The site on this HD domain-containing protein from Herbaspirillum huttiense posed a problem of mixed chemistry. A 69-residue helical minibinder had to cover helices rich in leucine and other nonpolar residues while also accommodating the hydroxyl groups, lysines and loop backbone around them. All structures and effects on binding described here came from a prediction model and are at best reasonable guesses, not measurements.

Target sequence: MTLPTAILIALFVHENDKDLGGAPYILHVLSVMLGVKTVDEMIVAVLHDAMEHGGVEVMIYLLISKGCGLHIIEALLAITRCEDESYGEYISRCGANRIARTVKLADLGHNLDIGRISNPTPEDRRRLAKYQKANRKLLAYEA

Starting binder: MSEEEKLKLYREVFSIIFDILKGLDRGESVEDKIEKLKKLWEEVEKKGDEDLAEFIDAFLEYVRRKRRR

Predicted structure:
């Protein structure tokens, strides 16, 4: 599977999706993609929420039909939070997969950058603290 | 084309696509960005990247449909 194909899939999956600020969700995944280095990392970055939005089983079949490598599918599964999984357990699972770890660091970096606000509520501060903690945990896996 | 040249071309194309999508959402004019993408499409075709060229064509059609609604 090629990066252009992955971007087309993301465009369709996220066509009607909005982020918390009301912006098209495709802009978020493209921003994360532009923050990583390799083609494999870019494919995982642009698709990193596609299983959550489009369904895990449906997306696996689609990706296999497009010639997606198993290492990409494994990274996408690693970065897709499970229903009964704590956030900390999820971050540990991302850390154990090199591509998922790299993409999640870029995702958190983007969220931390756009999450700076002039008058943060207590909930805003808790959310940013959660992201900072996750970021530190993932950086520890790079040894 | 080398992997580094391919990545550079991808980043250039997808940065313009990002700007087009952002402009469409904000109700801003995207004509200059569409023209930049069309010029880059000619370069992509000359370099023989059929997958990227087909993507640019598909994306431009997607934009045309979005603008009619």
């Amino acid at each position: 599977m090629t990066l252009p194909t992955a971007i087309l899939i993301a465009l369709f999956v996220h066509e009607n999706d909005k982020d918390l600020g009301g912006a098209p969700y495709i802009l978020h995944v493209l921003s994360v993609m532009l923050g990583v280095k390799t083609v494999d990392e870019m494919i995982v970055a642009v698709l990193h929420d596609a299983m959550e939005h489009g369904g895990v089983e449906v997306m696996i079949y689609l990706l296999i039909s497009k010639g997606c490598g198993l290492h990409i599918i494994e990274a996408l599964l690693a970065i897709t939070r499970c229903e009964d999984e704590s956030y900390g357990e999820y971050i540990s699972r991302c850390g154990a997969n090199r591509i998922a770890r790299t993409v999640k660091l870029a995702d958190l970096g983007h969220n931390l950058d756009i999450g700076r606000i002039s008058n943060p509520t207590p909930e805003d501060r808790r959310r940013l603290a959660k992201y900072q903690k996750a970021n530190r945990k993932l950086l520890a896996y790079e040894a | 084309m080398s992997e580094e040249e391919k990545l550079k071309l991808y980043r250039e194309v997808f940065s313009i696509i990002f700007d087009i999508l952002k402009g469409l959402d904000r109700g801003e004019s995207v004509e200059d960005k569409i023209e930049k993408l069309k010029k880059l499409w000619e370069e992509v075709e000359k370099k023989g990247d059929e997958d990227l060229a087909e993507f640019i064509d598909a994306f431009l059609e997607y934009v045309r449909r979005k603008r009619r609604r």

Helix 1 of the binder supplied most of the starting interface, from Leu7 beside target Val39 and Met42 to Asp25 beside target Lys18 and Pro24. Binder helix 3 covered the target's N-terminal stretch, from Thr2 to Leu11. A script chose the replacements, and each variant was compared with the parent sequence, meaning the best design up to that point.

The first variant carried R11Y. Binder Arg11 had hydrogen-bonded to the backbone of target Leu34 and Val36. With this replacement, the predicted verdict for binding was impairment. The tyrosine kept the bond to Val36 and leaned on target Met42 but no longer bonded to Leu34, while binder Leu21 reached target Leu27. Whether the missing bond caused the decline could not be told from this variant.

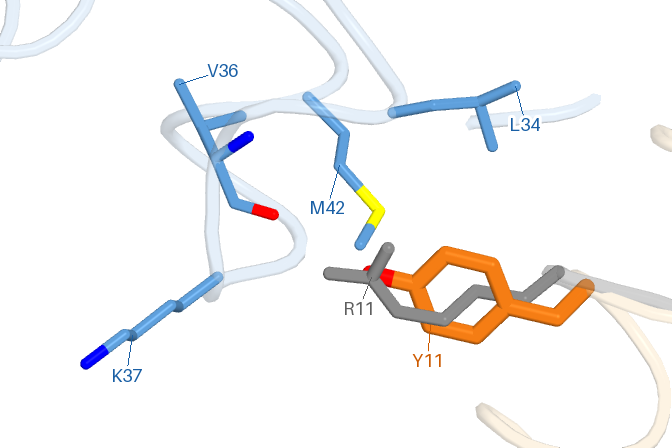
R11Y near target Leu34, Val36, Lys37 and Met42, with the old side chain in gray, the new one in orange and target residues in blue. Throughout, dashed lines are the polar contacts of just the one model drawn; the description keeps to bonds found in a majority of the models.

D25M replaced the binder aspartate that formed a salt bridge with target Lys18 and rested against target Pro24. The computed binding verdict was much worse. The model could not place this variant reliably, so no new contacts could be read. A long, uncharged side chain may have been a poor match for a spot near a lysine. Asp25 stayed.

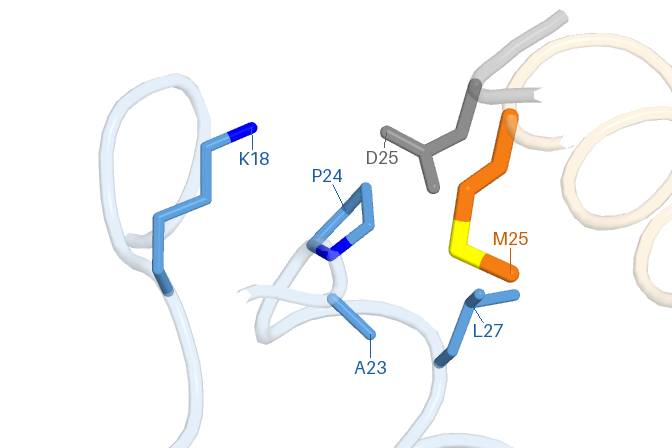
D25M with target Lys18, Ala23, Pro24 and Leu27.

F18K exchanged a binder ring that lay across target Leu27 and Leu30. It was predicted to be beneficial for binding, and the variant became the parent sequence. The new lysine ran along target Leu30 and Leu34. Binder Leu7, Tyr10 and Phe55 picked up target Thr38, Val39 and Leu11, respectively, while binder Leu21 drew away from target Leu11 and Ile26 and the Asp25 salt bridge disappeared. A flexible chain, able to lay its methylenes on leucines and leave its charge in water, may have let the binder settle better than the rigid ring did.

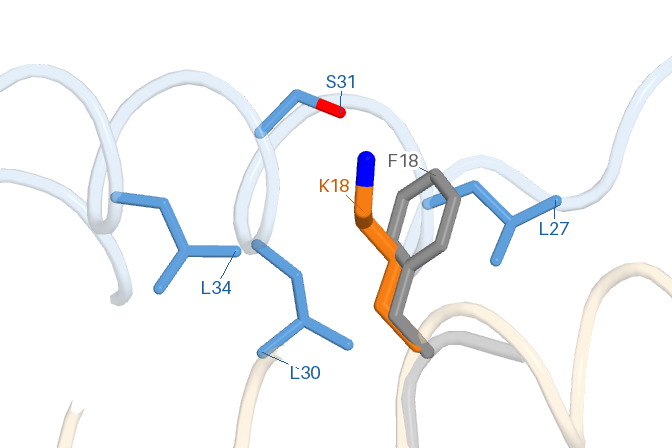
F18K with target Leu27, Leu30, Ser31 and Leu34.

S15W/D51N/F55T changed both interface helices of the binder. Ser15 had only grazed target Leu34, and Asp51 had grazed target Thr2 and Pro4, whereas Phe55 had covered target Pro4, Ile7, Leu8 and Leu11. Predicted engagement with the target was severely impaired, and the variant was dropped. No dependable binding arrangement emerged. Removing the ring from a nonpolar patch was a plausible cause, as was crowding by tryptophan, but the replacements were not separated.

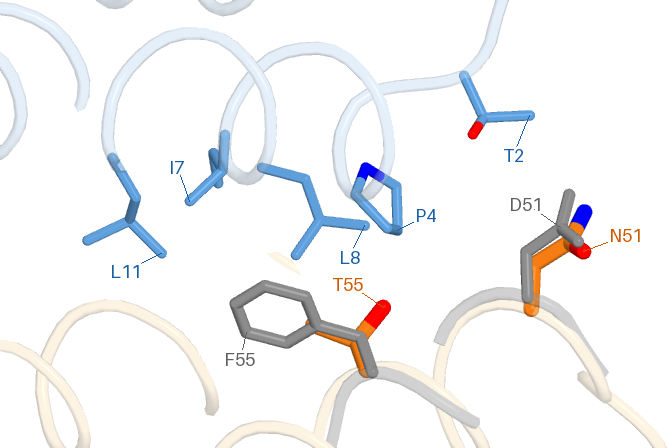
F55T and D51N laid onto the earlier design's pose, with target Thr2, Pro4, Ile7, Leu8 and Leu11.

D51E lengthened the binder aspartate that just brushed target Thr2 and Pro4. Modeling suggested that the binder gained affinity, and the replacement was carried forward. Glu51 hydrogen-bonded to target Thr2 and Thr5 and made close contact with Thr2 and Pro4. The extra methylene probably brought the carboxylate within reach of these donors at the start of a target helix. That appeared to outweigh the contacts lost between binder Leu52 and target Pro4, and between binder Phe55 and target Leu11.

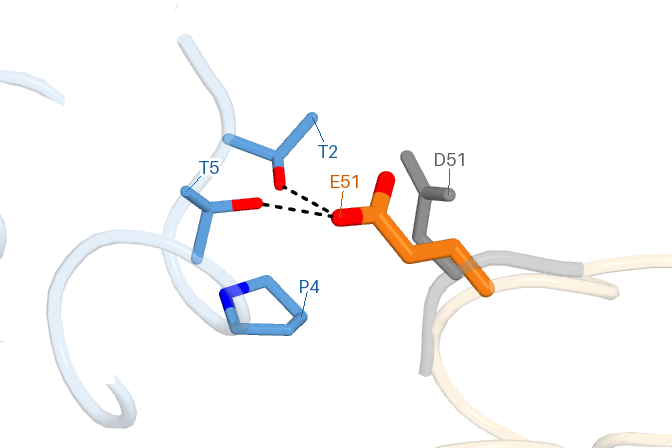
D51E with target Thr2, Pro4 and Thr5.

R11V shortened binder Arg11, which now touched target Met42 as well as bonding to the backbone of Leu34 and Val36. According to the prediction, the binder was no better or worse at holding the target, and the parent sequence was kept. Valine only skimmed Leu34 and Met42, and binder Leu7 lost target Thr38 and Val39. The arginine's hydrogen bonds were thus apparently dispensable, so a missing bond alone was a poor explanation for R11Y.

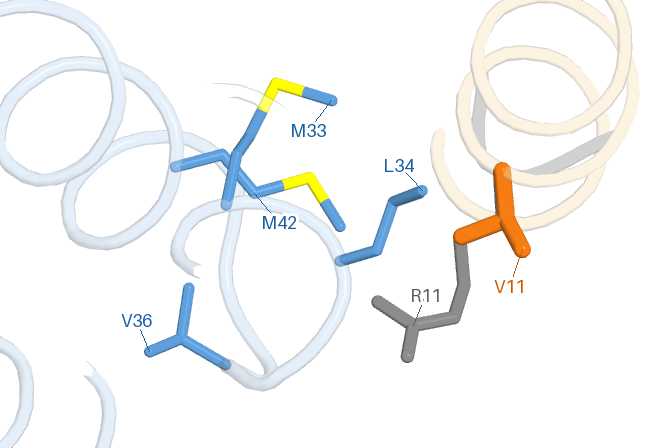
R11V with target Met33, Leu34, Val36 and Met42.

Y10E put an acid in place of the binder ring that sat against target Leu3, Pro4 and Val39. The expected result was impaired binding, so Tyr10 remained. Glutamate made only glancing contact with Leu3 and Pro4, and binder Leu7 came away from target Thr38. This nonpolar patch probably suited a broad ring better than a carboxylate, which is costly to remove from water.

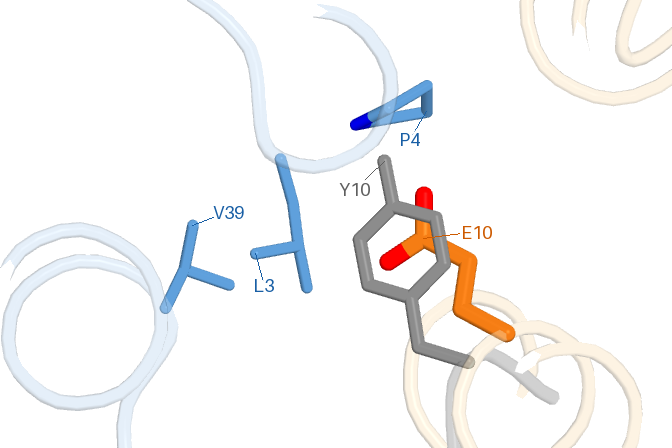
Y10E with target Leu3, Pro4 and Val39.

K47Y altered a lysine in binder helix 2 that had no persistent contact with the target. The modeled verdict was that binding worsened, and the replacement was discarded. The tyrosine did not reach the target either, yet binder Leu7 lost target Thr38 and binder Tyr10 lost target Pro4. Any effect was presumably indirect, and the contacts did not reveal its route.

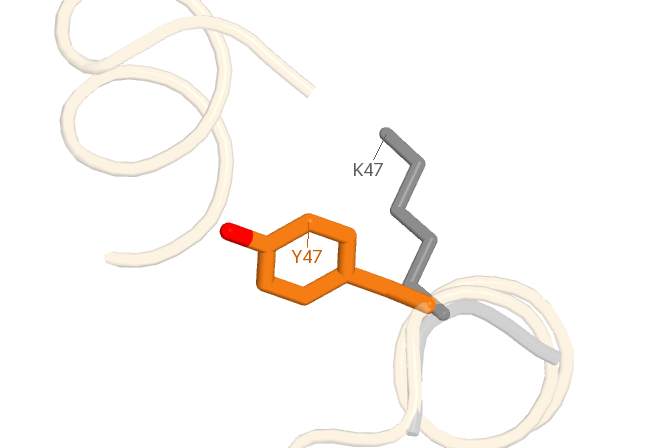
K47Y, with no target residue close enough to be drawn.

In K18R/E51D/L52Q, the outgoing binder residues were Lys18, which lay along target Leu30, Ser31 and Leu34; Glu51, which bonded to target Thr2 and Thr5; and Leu52, which lightly touched target Pro4. Relative to the parent sequence, the set was predicted to be detrimental and was not adopted. Arg18 kept both leucines and hydrogen-bonded to Ser31, and Gln52 settled on Pro4, but Asp51 fell out of contact. Binder Leu21, Trp41 and Ala58 gained target Ile26, Pro4 and Leu8, respectively. Undoing D51E probably contributed to the decline, given its earlier effect alone, though the other replacements could have shared the blame.

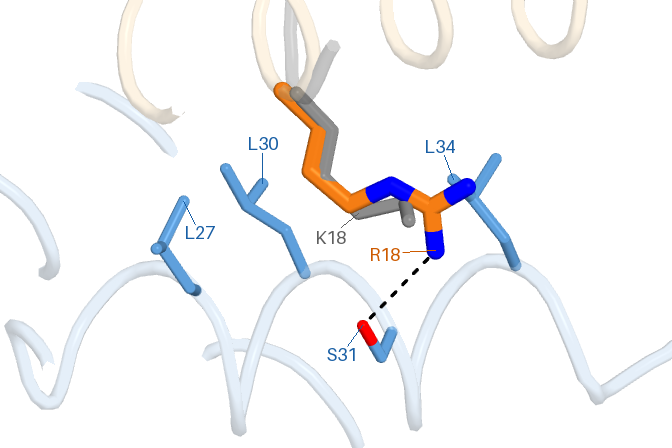
K18R with target Leu27, Leu30, Ser31 and Leu34.

K22I replaced the binder lysine that rested on target Leu27. The model expected engagement to be greatly impaired, so the lysine stayed. Isoleucine still touched Leu27, and the only contact lost was between binder Phe14 and target Pro4, which seemed too little to explain so large a drop. The position may have needed a long, flexible side chain with a charged tip, even beside a leucine.

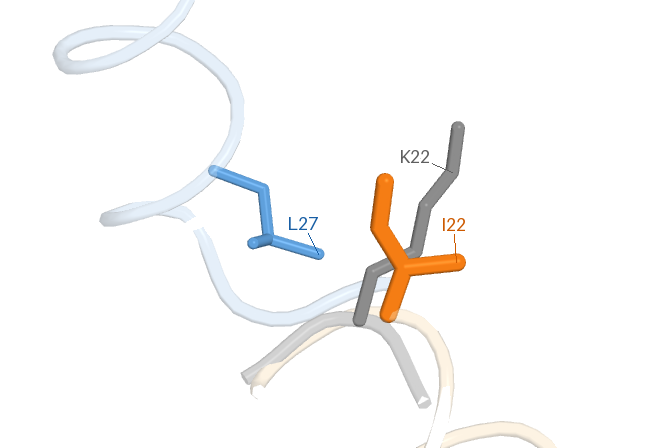
K22I with target Leu27.

R11L again removed the binder arginine that bonded to the backbone of target Leu34 and Val36 and touched Met42. Modeling suggested a large loss of affinity, and Arg11 was retained. Leucine kept only Met42. Binder Leu7 lost target Thr38 and Val39, and binder Tyr10 also lost Val39, although binder Lys18 gained a bond to target Ser31 and binder Leu21 reached target Ile26. Valine had given up the same backbone bonds without a clear penalty, so leucine's shape may have unsettled this end of the interface, but the contacts left the difference largely unexplained.

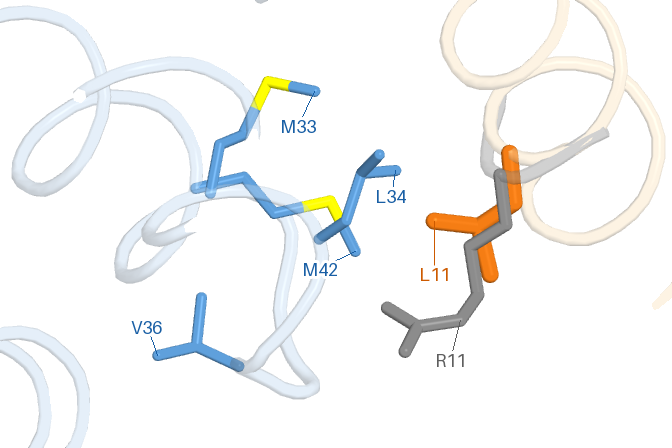
R11L with target Met33, Leu34, Val36 and Met42.

V13T/K22R/Y62R combined replacements at binder Val13 and Tyr62, neither in lasting contact with the target, with one at Lys22, which lay on target Leu27. According to the prediction, the binder became better at holding the target, and all three entered the parent sequence. Arg22 kept Leu27, while Thr13 and Arg62 stayed off the target. Binder Lys18 turned its contact with target Ser31 into a hydrogen bond, which may have helped. Arginine preserved the length and charge that K22I had removed, but no single replacement could be credited.

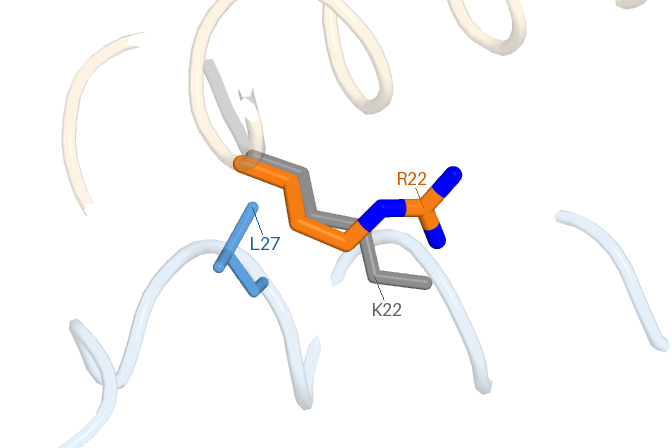
K22R with target Leu27.

D25Q replaced binder Asp25, which by then touched only target Pro24. The predicted verdict was impairment, and the aspartate was kept. Glutamine still met Pro24, but binder Leu7 lost target Val39 and binder Lys18 lost its bond to target Ser31. Polarity alone was apparently not enough. The negative charge may still have mattered near target Lys18, even without a salt bridge.

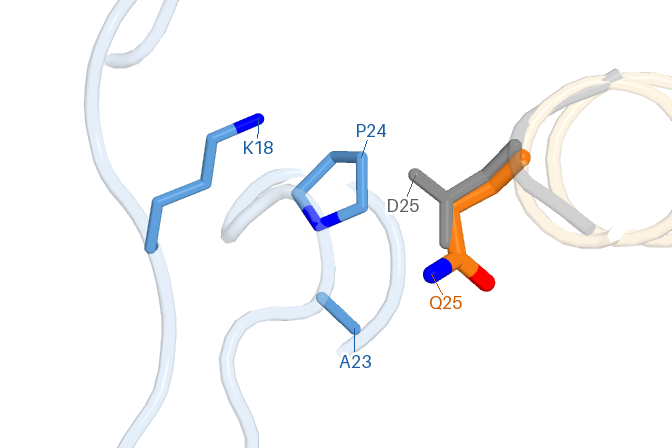
D25Q with target Lys18, Ala23 and Pro24.

R67M changed an arginine near the end of binder helix 3 that made no regular contact with the target. Computed binding held steady, and the parent sequence was unchanged. Methionine also stayed clear of the target, which probably explained why the lost charge mattered little.

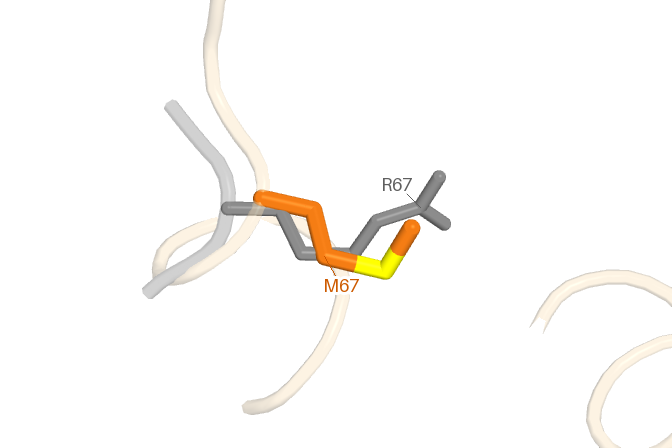
R67M, with no target residue near enough to be shown.

E31D shortened a glutamate in binder helix 2, also away from the interface. It was predicted to be neutral for binding and was not carried forward. The aspartate kept the charge and made no target contact, so the interface presumably had little to respond to.

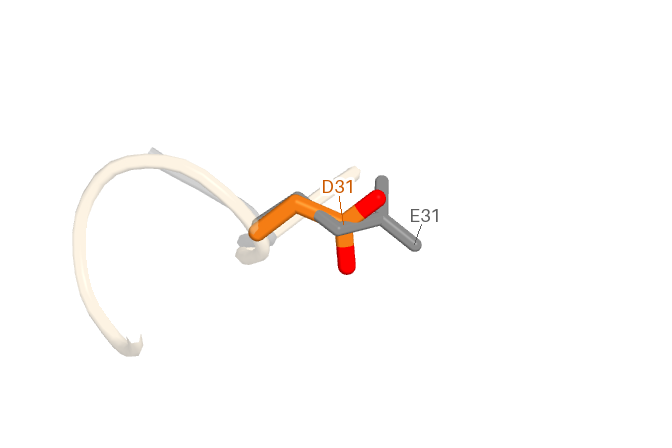
E31D, with no target residue within drawing range.

L52N replaced the binder leucine that lightly touched target Pro4. Modeled engagement was sharply impaired, and Leu52 remained. Asparagine brushed Pro4 in much the same way, so the contacts did not account for the result. Leucine may have supported the binder's own fold next to Glu51, a role for which a polar residue with weak helix preference would be ill suited. The earlier set containing L52Q was consistent with this, without isolating it.

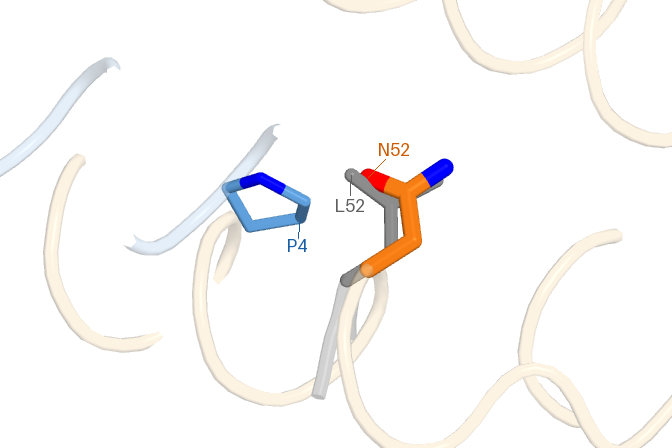
L52N with target Pro4.

L21F enlarged a binder leucine that only skimmed target Ile26, Leu27 and Leu30. Modeling suggested that the binder retained about the same affinity, so the parent sequence stood. The ring nestled against all three and reached target Leu11, while binder Lys18 went from bonding with target Ser31 to merely touching it. The gain and the loss may have offset each other, and the added nonpolar contact brought no clear predicted benefit.

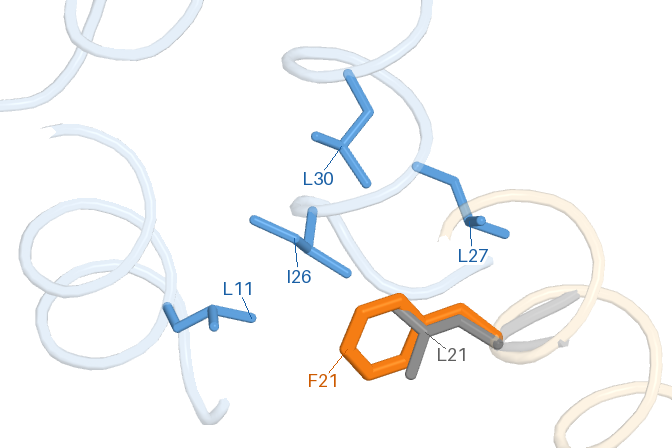
L21F with target Leu11, Ile26, Leu27 and Leu30.

F14W enlarged the binder ring seated among target Leu3, Ile7 and Met33. According to the prediction, the binder became far worse at holding the target, and Phe14 was kept. The model found no trustworthy placement for the variant. The space probably fitted a phenyl ring closely and could not accept the bulkier indole.

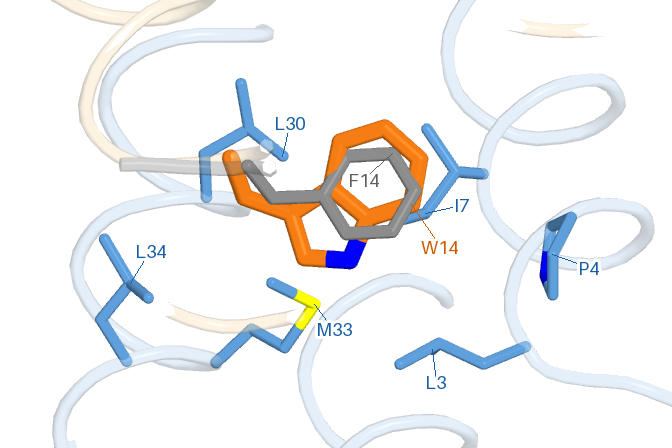
F14W with target Leu3, Pro4, Ile7, Leu30, Met33 and Leu34.

D25V placed a branched, nonpolar residue where binder Asp25 met target Pro24. The computed verdict was severe impairment, and the variant was set aside. Valine still touched Pro24, but binder Leu7 lost target Val39, binder Lys18 lost its bond to target Ser31, and binder Arg22 left target Leu27. Every replacement tried here had removed the charge, and the nonpolar ones had fared worst, suggesting a preference for an acidic, well-hydrated side chain.

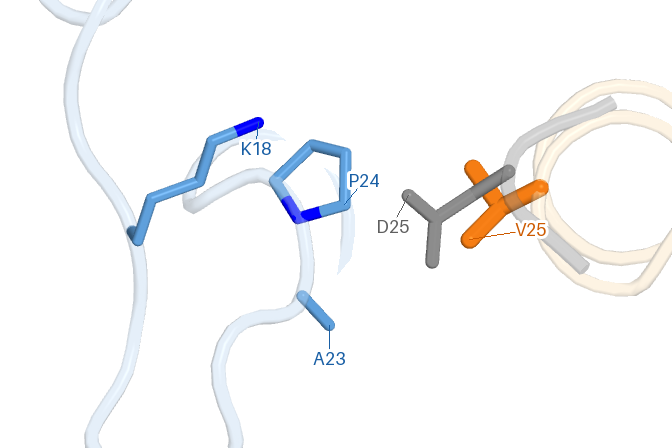
D25V with target Lys18, Ala23 and Pro24.

The best design overall carried V13T/F18K/K22R/D51E/Y62R. It was predicted to bind far better than the starting design, and its interface was modeled with confidence.

Final binder: MSEEEKLKLYRETFSIIKDILRGLDRGESVEDKIEKLKKLWEEVEKKGDEELAEFIDAFLERVRRKRRR

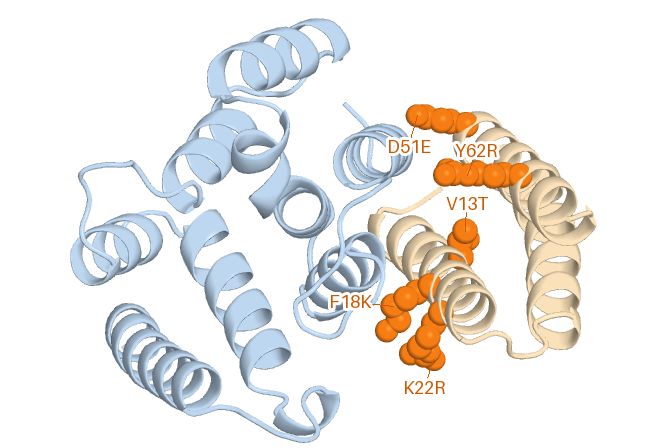
The whole final complex, with the target in pale blue, the binder in pale orange and the side chains that differ from the start as orange spheres.

The predictions favored a nonpolar center of well-fitted rings: binder Phe14 among target Leu3, Ile7 and Met33, binder Tyr10 over target Leu3, Pro4 and Val39, and binder Phe55 over target Pro4, Ile7 and Leu8, although Phe55 was never replaced alone. Binder Leu7, which was never varied, extended this surface to target Thr38, Val39 and Met42.

Around that center, they favored charged side chains of the proper reach. These were binder Lys18 along target Leu30, Ser31 and Leu34, a long basic residue at binder position 22 over target Leu27, binder Asp25 by target Pro24, and binder Glu51 reaching target Thr2 and Thr5. At binder position 11, arginine bonded to the target backbone, though valine did about as well, and position 21 accepted leucine or phenylalanine.

In the binder, the predictions argued against tryptophan at 14, glutamate at 10, leucine or tyrosine at 11, isoleucine at 22 and uncharged residues at 25. They also disfavored asparagine at 52 and tyrosine at 47, despite little or no target contact at either position. Above all, they gave no support to making the binder more hydrophobic simply because the facing target residue was nonpolar.